The target was a cupin domain-containing protein from Paracoccaceae, annotated as an (S)-ureidoglycine aminohydrolase. Its site consisted largely of β-strands, with an aromatic-lined region, several acidic side chains, and a short helix and loop nearby. A 68-residue minibinder met this surface with its N-terminal loop and two helices.

Target sequence: MSGITHVHRLGRDGAPEPADAAPGKLLAGSPRSDVWNAFSDPSGRFHAGIWRAEAGVRAVSYTETELCVILEGRVRLTSDDGSAEFGPGDAFVVAAGFSGTWECIGEVAKIYAILEP

Starting binder sequence: PPGESGPEPTPDQAENAKRVAKLIKKMIKALASGKISKELYVELLKIAARAYKEGAEEYFERIKYELQ

Computed backbone of the complex, before any changes:
Amino acid sequence: MSGITHVHRLGRDGAPEPADAAPGKLLAGSPRSDVWNAFSDPSGRFHAGIWRAEAGVRAVSYTETELCVILEGRVRLTSDDGSAEFGPGDAFVVAAGFSGTWECIGEVAKIYAILEP
Amino acid sequence: PPGESGPEPTPDQAENAKRVAKLIKKMIKALASGKISKELYVELLKIAARAYKEGAEEYFERIKYELQ
């Protein structure tokens, strides 16, 4: 990050960190994903960046709250009581307590902001 | 997804995950070939979530039945 103190641009210009799905959580498709984490606050509770993944289905369980804004592709979140689908430009929050599946319908990219408990 | 840091699966959940993964692969193929509708696919995903969480045989059998 260059320039202004305390302001952090999100982007995919640099090398990502691999964040592949754990084998026990990958239900279908590719485990491949990458993270460009642009900012973590000093307490380690807040994180913001961009995530990209190949098509697949993941078992997920959230103990933190996460804001997602879809940039590319489509995602479908499904729990035992419902399902929702989001595409480019959609924004949503996954609140702590969600358990179910996260499906990447094709390659997906999203902005995330995470608040750890 | 980067915010997803819930606990590692229990041994029972890990076994359920293996079984569910086999069924989800079949569900995806069935959807792509037109053998099941998107609506049915989503309903089967809801049942798969219960199968993963609870492991009850009735959930696995229901998915298998719909995919025949």

Nothing was measured in the laboratory: all structures and effects on binding were a model's predictions. Each round compared one replacement with the template, the best design up to that point.

## Round 1: Tyr41

The first replacement was arginine in place of Tyr41, a helix 2 residue that lay against target Glu103 and hydrogen-bonded to it. Predicted binding was much weaker, and the variant could not be placed reliably. An opposite charge was apparently no substitute for the ring and hydroxyl beside this glutamate.

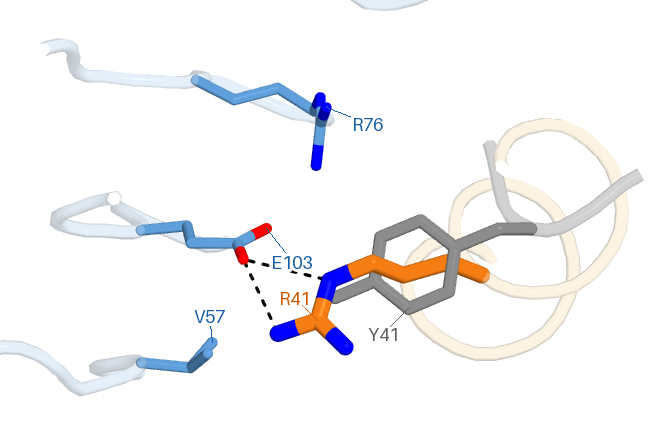
Arginine (orange) in place of Tyr41 (gray), with target Val57, Arg76 and Glu103 in blue. Here and below, any dashes link polar atoms that lie close in one sampled model; a bond that most other predictions lack is treated as absent in the text.

## Round 2: Pro9

Glutamine took the place of Pro9, a loop residue that grazed target Gly24 and Lys25. Predicted binding was about the same, and the template stayed. The amide hydrogen-bonded to the Gly24 backbone, but binder Pro1 lost some packing, perhaps offsetting the gain.

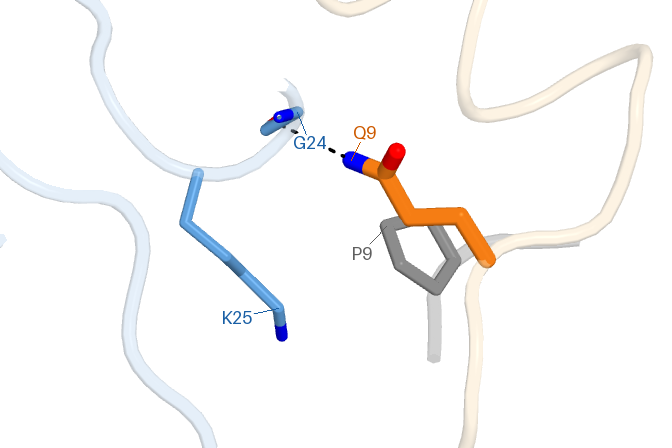
Glutamine in place of Pro9, with target Gly24 and Lys25.

## Round 3: Pro7

Loop residue Pro7, in light contact with target Lys25, Ser61 and Thr63, became aspartate. The replacement was computed to be neutral and was not kept. Aspartate only brushed Lys25, forming no salt bridge.

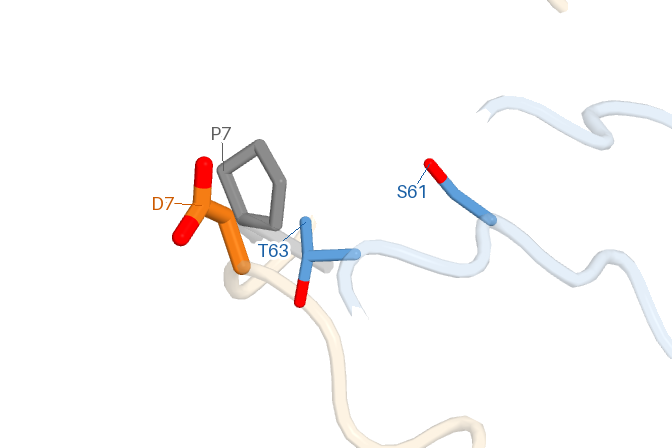
Aspartate in place of Pro7, with target Ser61 and Thr63.

## Round 4: Pro2

Leucine was put in place of Pro2, which nestled among target Val35, Trp51, Lys110, Tyr112 and Ile114. The modelled interface deteriorated, leaving no dependable arrangement. Both residues are hydrophobic, so proline's compact shape or backbone rigidity probably mattered.

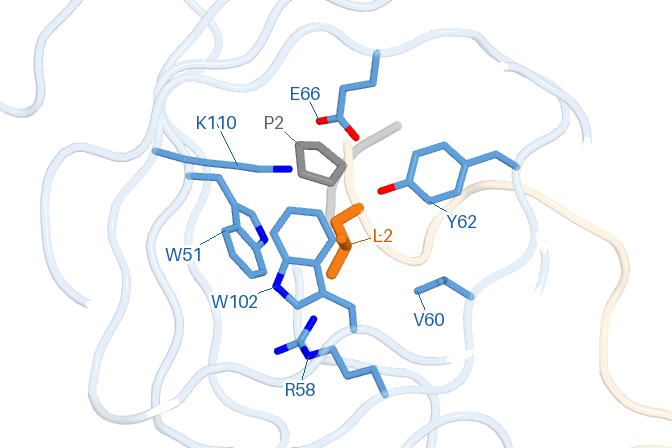
Leucine in place of Pro2, with target Trp51, Tyr62, Trp102 and Lys110.

## Round 5: Ile24

On helix 1, Ile24 rested against target Leu27 and Val57. With glutamate in its place, predicted binding was weaker and the binder's position uncertain. A carboxylate is costly to strip of water and probably suited this nonpolar patch poorly.

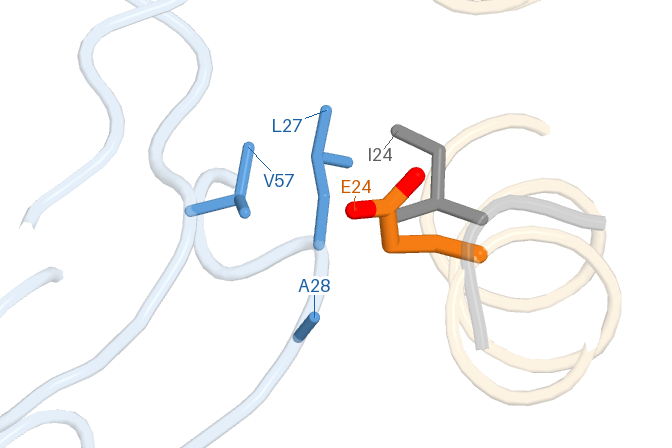
Glutamate in place of Ile24, with target Leu27, Ala28 and Val57.

## Round 6: Pro1

Glutamine was tried in place of Pro1, which touched target Trp51, Arg58, Val60 and Trp102. This was computed to be unfavorable, and no clear binding mode emerged. A flexible polar chain may have matched the tryptophans less well than proline's ring.

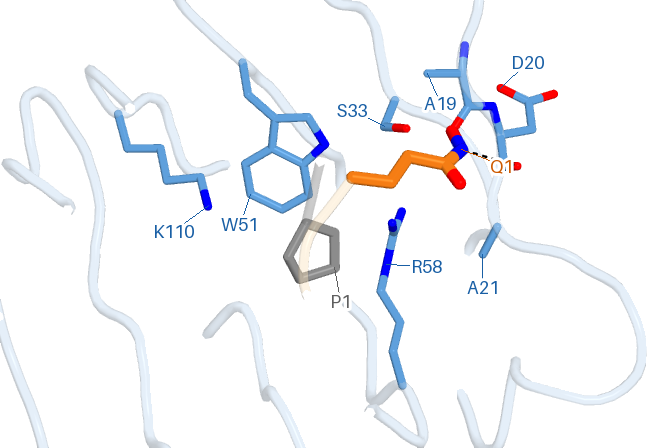
Glutamine in place of Pro1, with target Ala19, Trp51, Arg58 and Lys110.

## Round 7: Gly6

Loop residue Gly6 shared a backbone hydrogen bond with target Ser61. With threonine in its place, the modelled interface deteriorated and its geometry became doubtful. A β-branched residue may have crowded the target or resisted a conformation open to glycine.

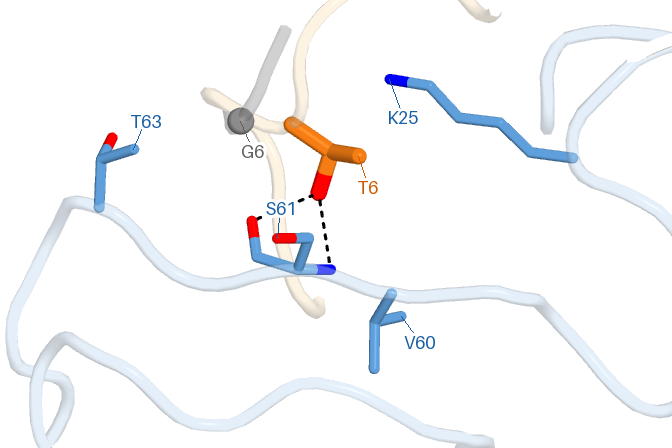
Threonine in place of Gly6, with target Lys25, Val60, Ser61 and Thr63.

## Round 8: Tyr41

This round put glutamine in place of Tyr41, the partner of target Glu103. Predicted binding was far weaker, with no trustworthy placement. Glutamine can also donate hydrogen bonds, which suggested that tyrosine's reach and flat surface counted too.

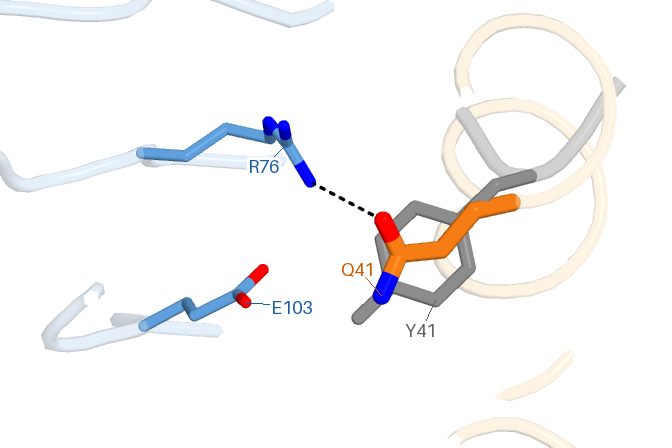
Glutamine in place of Tyr41, with target Arg76 and Glu103.

## Round 9: Pro7

Arginine went in place of Pro7, which skimmed target Lys25, Ser61 and Thr63. Predicted binding hardly changed, so proline remained. Arginine hydrogen-bonded to Ser61, and its backbone to Lys25, but such bonds may merely have replaced those made with water.

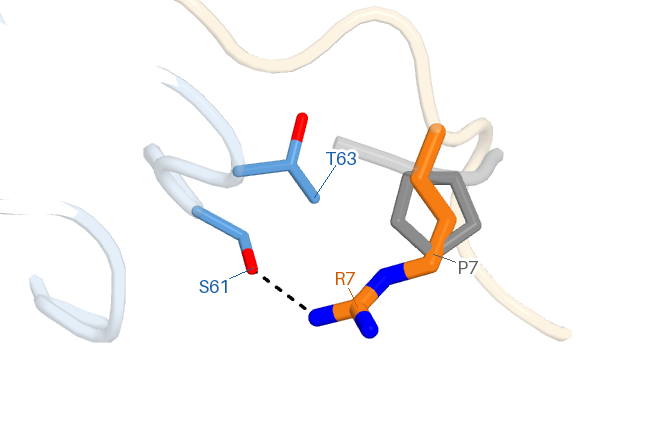
Arginine in place of Pro7, with target Ser61 and Thr63.

## Round 10: Leu45

Leu45 on helix 2 leaned on target Thr78. Valine in its place was computed to be neutral and was not adopted. It touched both Thr78 and Thr101, suggesting that either aliphatic side chain could cover this threonine surface.

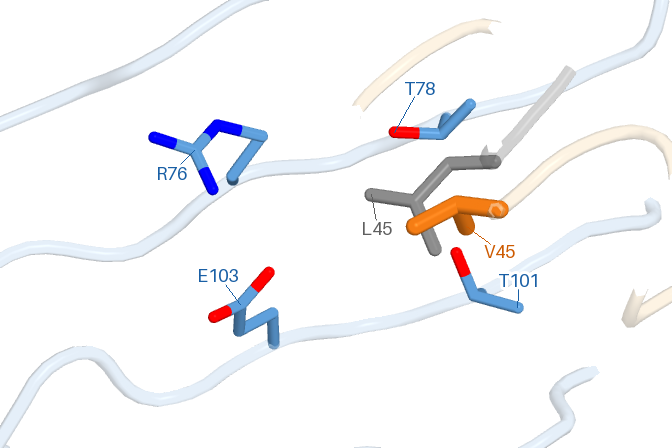
Valine in place of Leu45, with target Arg76, Thr78, Thr101 and Glu103.

## Round 11: Pro7

Next came tyrosine in place of Pro7, at the fringe of target Lys25, Ser61 and Thr63. Predicted binding held level, and the template stood. Tyrosine lay against Lys25 and Ser61 and made a backbone hydrogen bond to Lys25, while binder Gly6 lost its bond to Ser61, possibly an even trade.

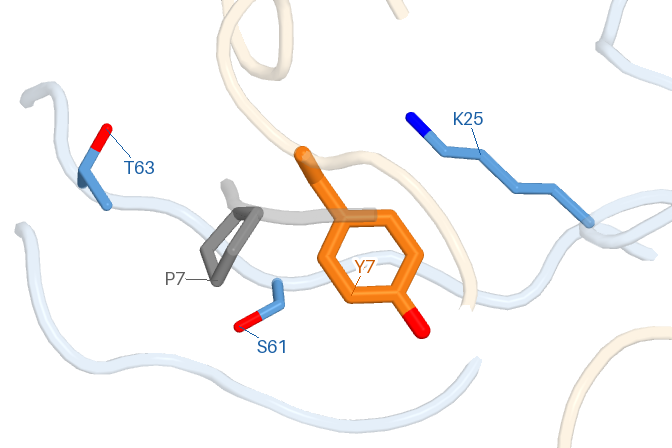
Tyrosine in place of Pro7, with target Lys25, Ser61 and Thr63.

## Round 12: Tyr41

Leucine was placed where Tyr41 had met target Glu103. The modelled interface deteriorated, and the new contacts could not be established. Nonpolar bulk without a ring or hydroxyl seemed insufficient.

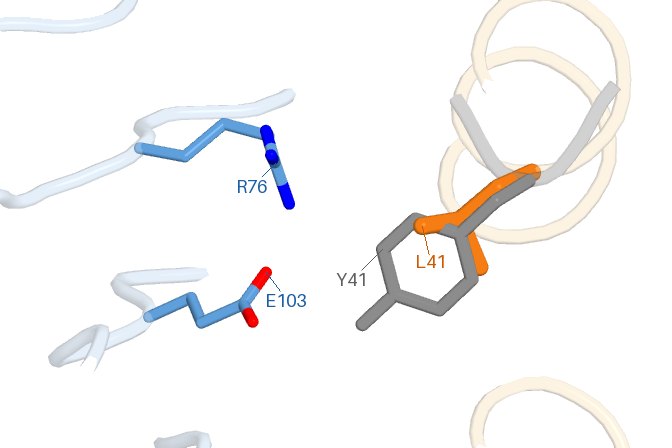
Leucine in place of Tyr41, with target Arg76 and Glu103.

## Round 13: Pro1

Tyrosine took the place of Pro1 beside target Trp51, Arg58, Val60 and Trp102. Predicted binding was weaker, and the complex was poorly defined. Together with round 6, this suggested that the loop's tip preferred a compact residue, even among aromatic neighbors.

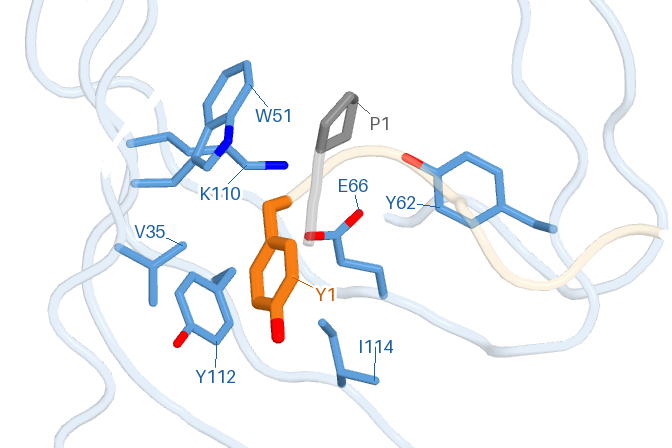
Tyrosine in place of Pro1, with target Val35, Trp51, Tyr62 and Tyr112.

## Round 14: Tyr41

Lysine in place of Tyr41 exchanged the phenol beside target Glu103 for a flexible amine. The replacement was computed to be unfavorable and gave no reliable structure. As with arginine, positive charge apparently could not make up for tyrosine's fit.

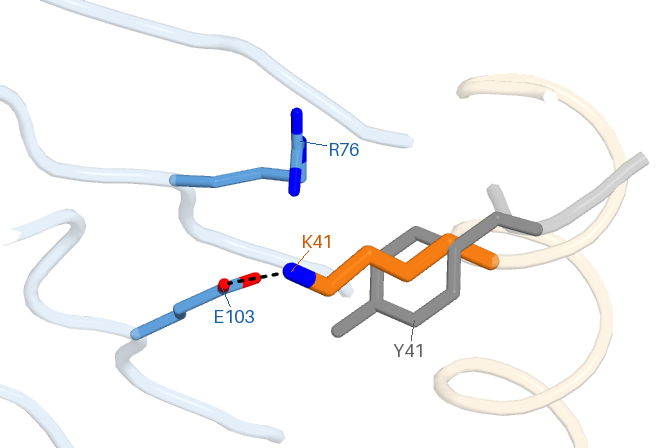
Lysine in place of Tyr41, with target Arg76 and Glu103.

## Round 15: Glu4

Histidine was put in place of loop residue Glu4, which formed a salt bridge with target Lys25, hydrogen-bonded to the Ser61 backbone and lay along Val60 to Tyr62. Predicted binding was essentially unchanged, and glutamate was retained. Histidine touched target Ile114 and hydrogen-bonded to Glu116, while its backbone bonded to Glu64. The new partners presumably compensated for the old.

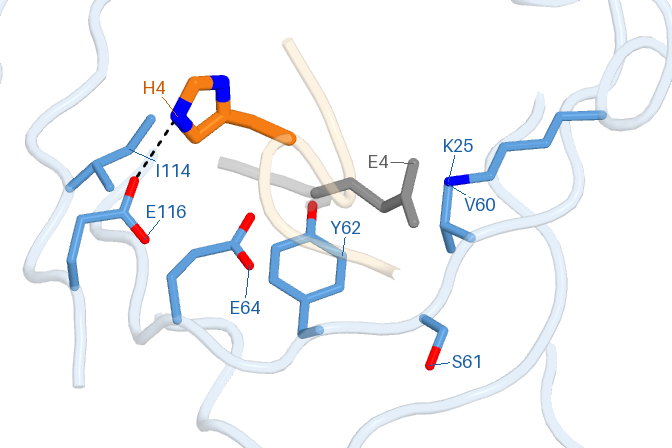
Histidine in place of Glu4, with target Lys25, Ser61, Glu64, Ile114 and Glu116.

## Round 16: Gly3

The loop backbone at Gly3 hydrogen-bonded to target Glu66. With lysine in its place, the modelled interface deteriorated, and the binder had no convincing position. Despite the acidic surroundings, glycine's small size or flexibility probably mattered more than charge.

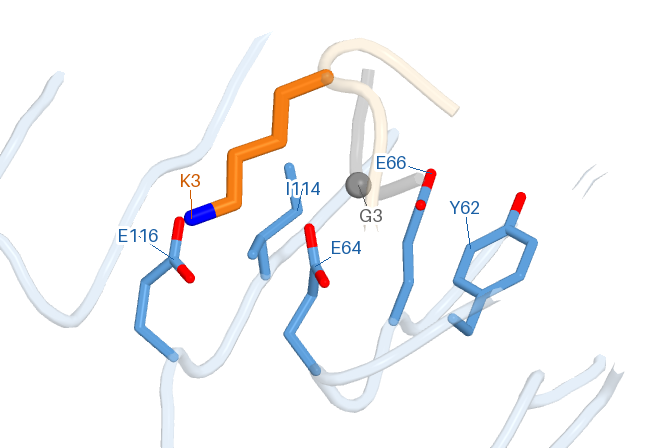
Lysine in place of Gly3, overlaid on the template's pose, with target Tyr62, Glu64, Glu66 and Glu116.

## Round 17: Ala32

Lysine went in place of Ala32, a helix 1 residue with no consistent target contact. Predicted binding was stronger, and this variant became the template. Lysine made no lasting contact either, so the contacts did not explain the gain.

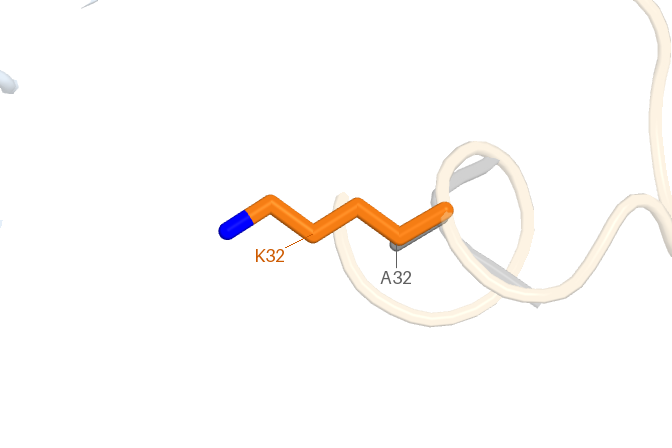
Lysine in place of Ala32, with no target residue near enough to show.

## Round 18: Tyr52

Tryptophan was tried in place of Tyr52, which rested on target Ala59 from helix 2. The modelled interface improved greatly, and the replacement was carried forward. Tryptophan kept the Ala59 contact, reached target Leu27 and hydrogen-bonded to the Gly24 backbone. The indole probably suited this spot by combining a broad nonpolar face with an NH donor. Binder Pro7, Pro9 and Ala17 also gained contacts around target Gly24 and Lys25, although Pro1, Ala21 and Arg50 of the binder lost some packing.

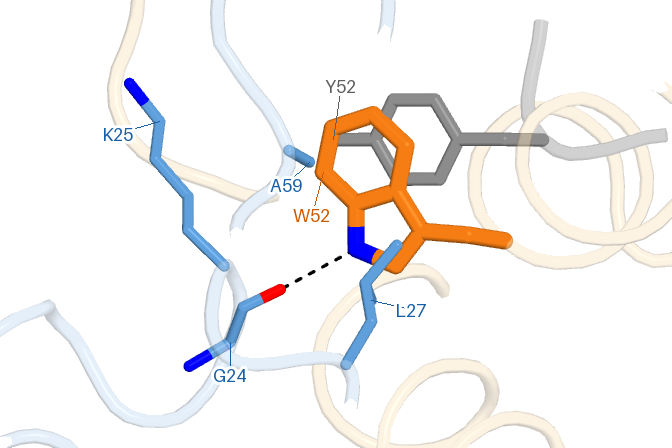
Tryptophan in place of Tyr52, with target Gly24, Lys25, Leu27 and Ala59.

## Round 19: Ala49

Phenylalanine was put in place of Ala49, a helix 2 residue that scarcely reached target Thr101. This was computed to be favorable and was kept. The ring spread over target Ala59, Ser99, Gly100 and Thr101, likely filling space left above these small residues. Contacts at the binder's N-terminus also shifted, with Pro2 taking over from Pro1 against target Trp102.

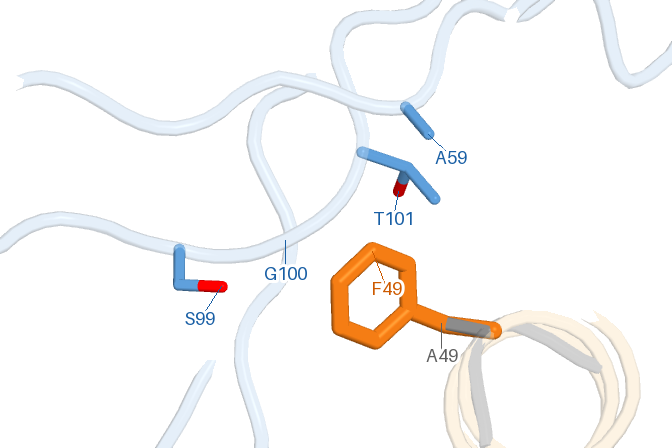
Phenylalanine in place of Ala49, with target Ala59, Ser99, Gly100 and Thr101.

## The resulting design

The best design carried Lys32, Phe49 and Trp52. Its predicted binding was far stronger than that of the starting binder, and its interface was modelled with confidence.

Final binder sequence: PPGESGPEPTPDQAENAKRVAKLIKKMIKALKSGKISKELYVELLKIAFRAWKEGAEEYFERIKYELQ

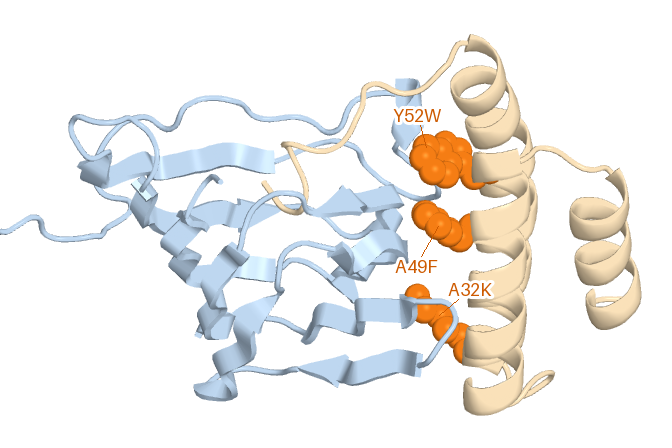
The final complex, with the target pale blue, the binder pale orange and the replaced side chains as orange spheres.

The predictions favored an aromatic face on binder helix 2: tryptophan at 52 between target Gly24, Leu27 and Ala59, phenylalanine at 49 over the small residues around target Gly100, and tyrosine at 41 against target Glu103. On helix 1, they favored a nonpolar residue at 24, facing target Leu27 and Val57, and lysine at 32, for reasons that remained unclear. In the loop, they favored prolines at 1 and 2 against the target's tryptophans, and glycines at 3 and 6, where the backbone made the hydrogen bonds.

Binder positions 4, 7, 9 and 45 tolerated the replacements tried, but new contacts there brought no predicted gain. The changes to avoid, according to the predictions, were larger residues at 1, 2, 3 and 6, a negative charge at 24, and giving up Tyr41, even for a charge complementary to the target's.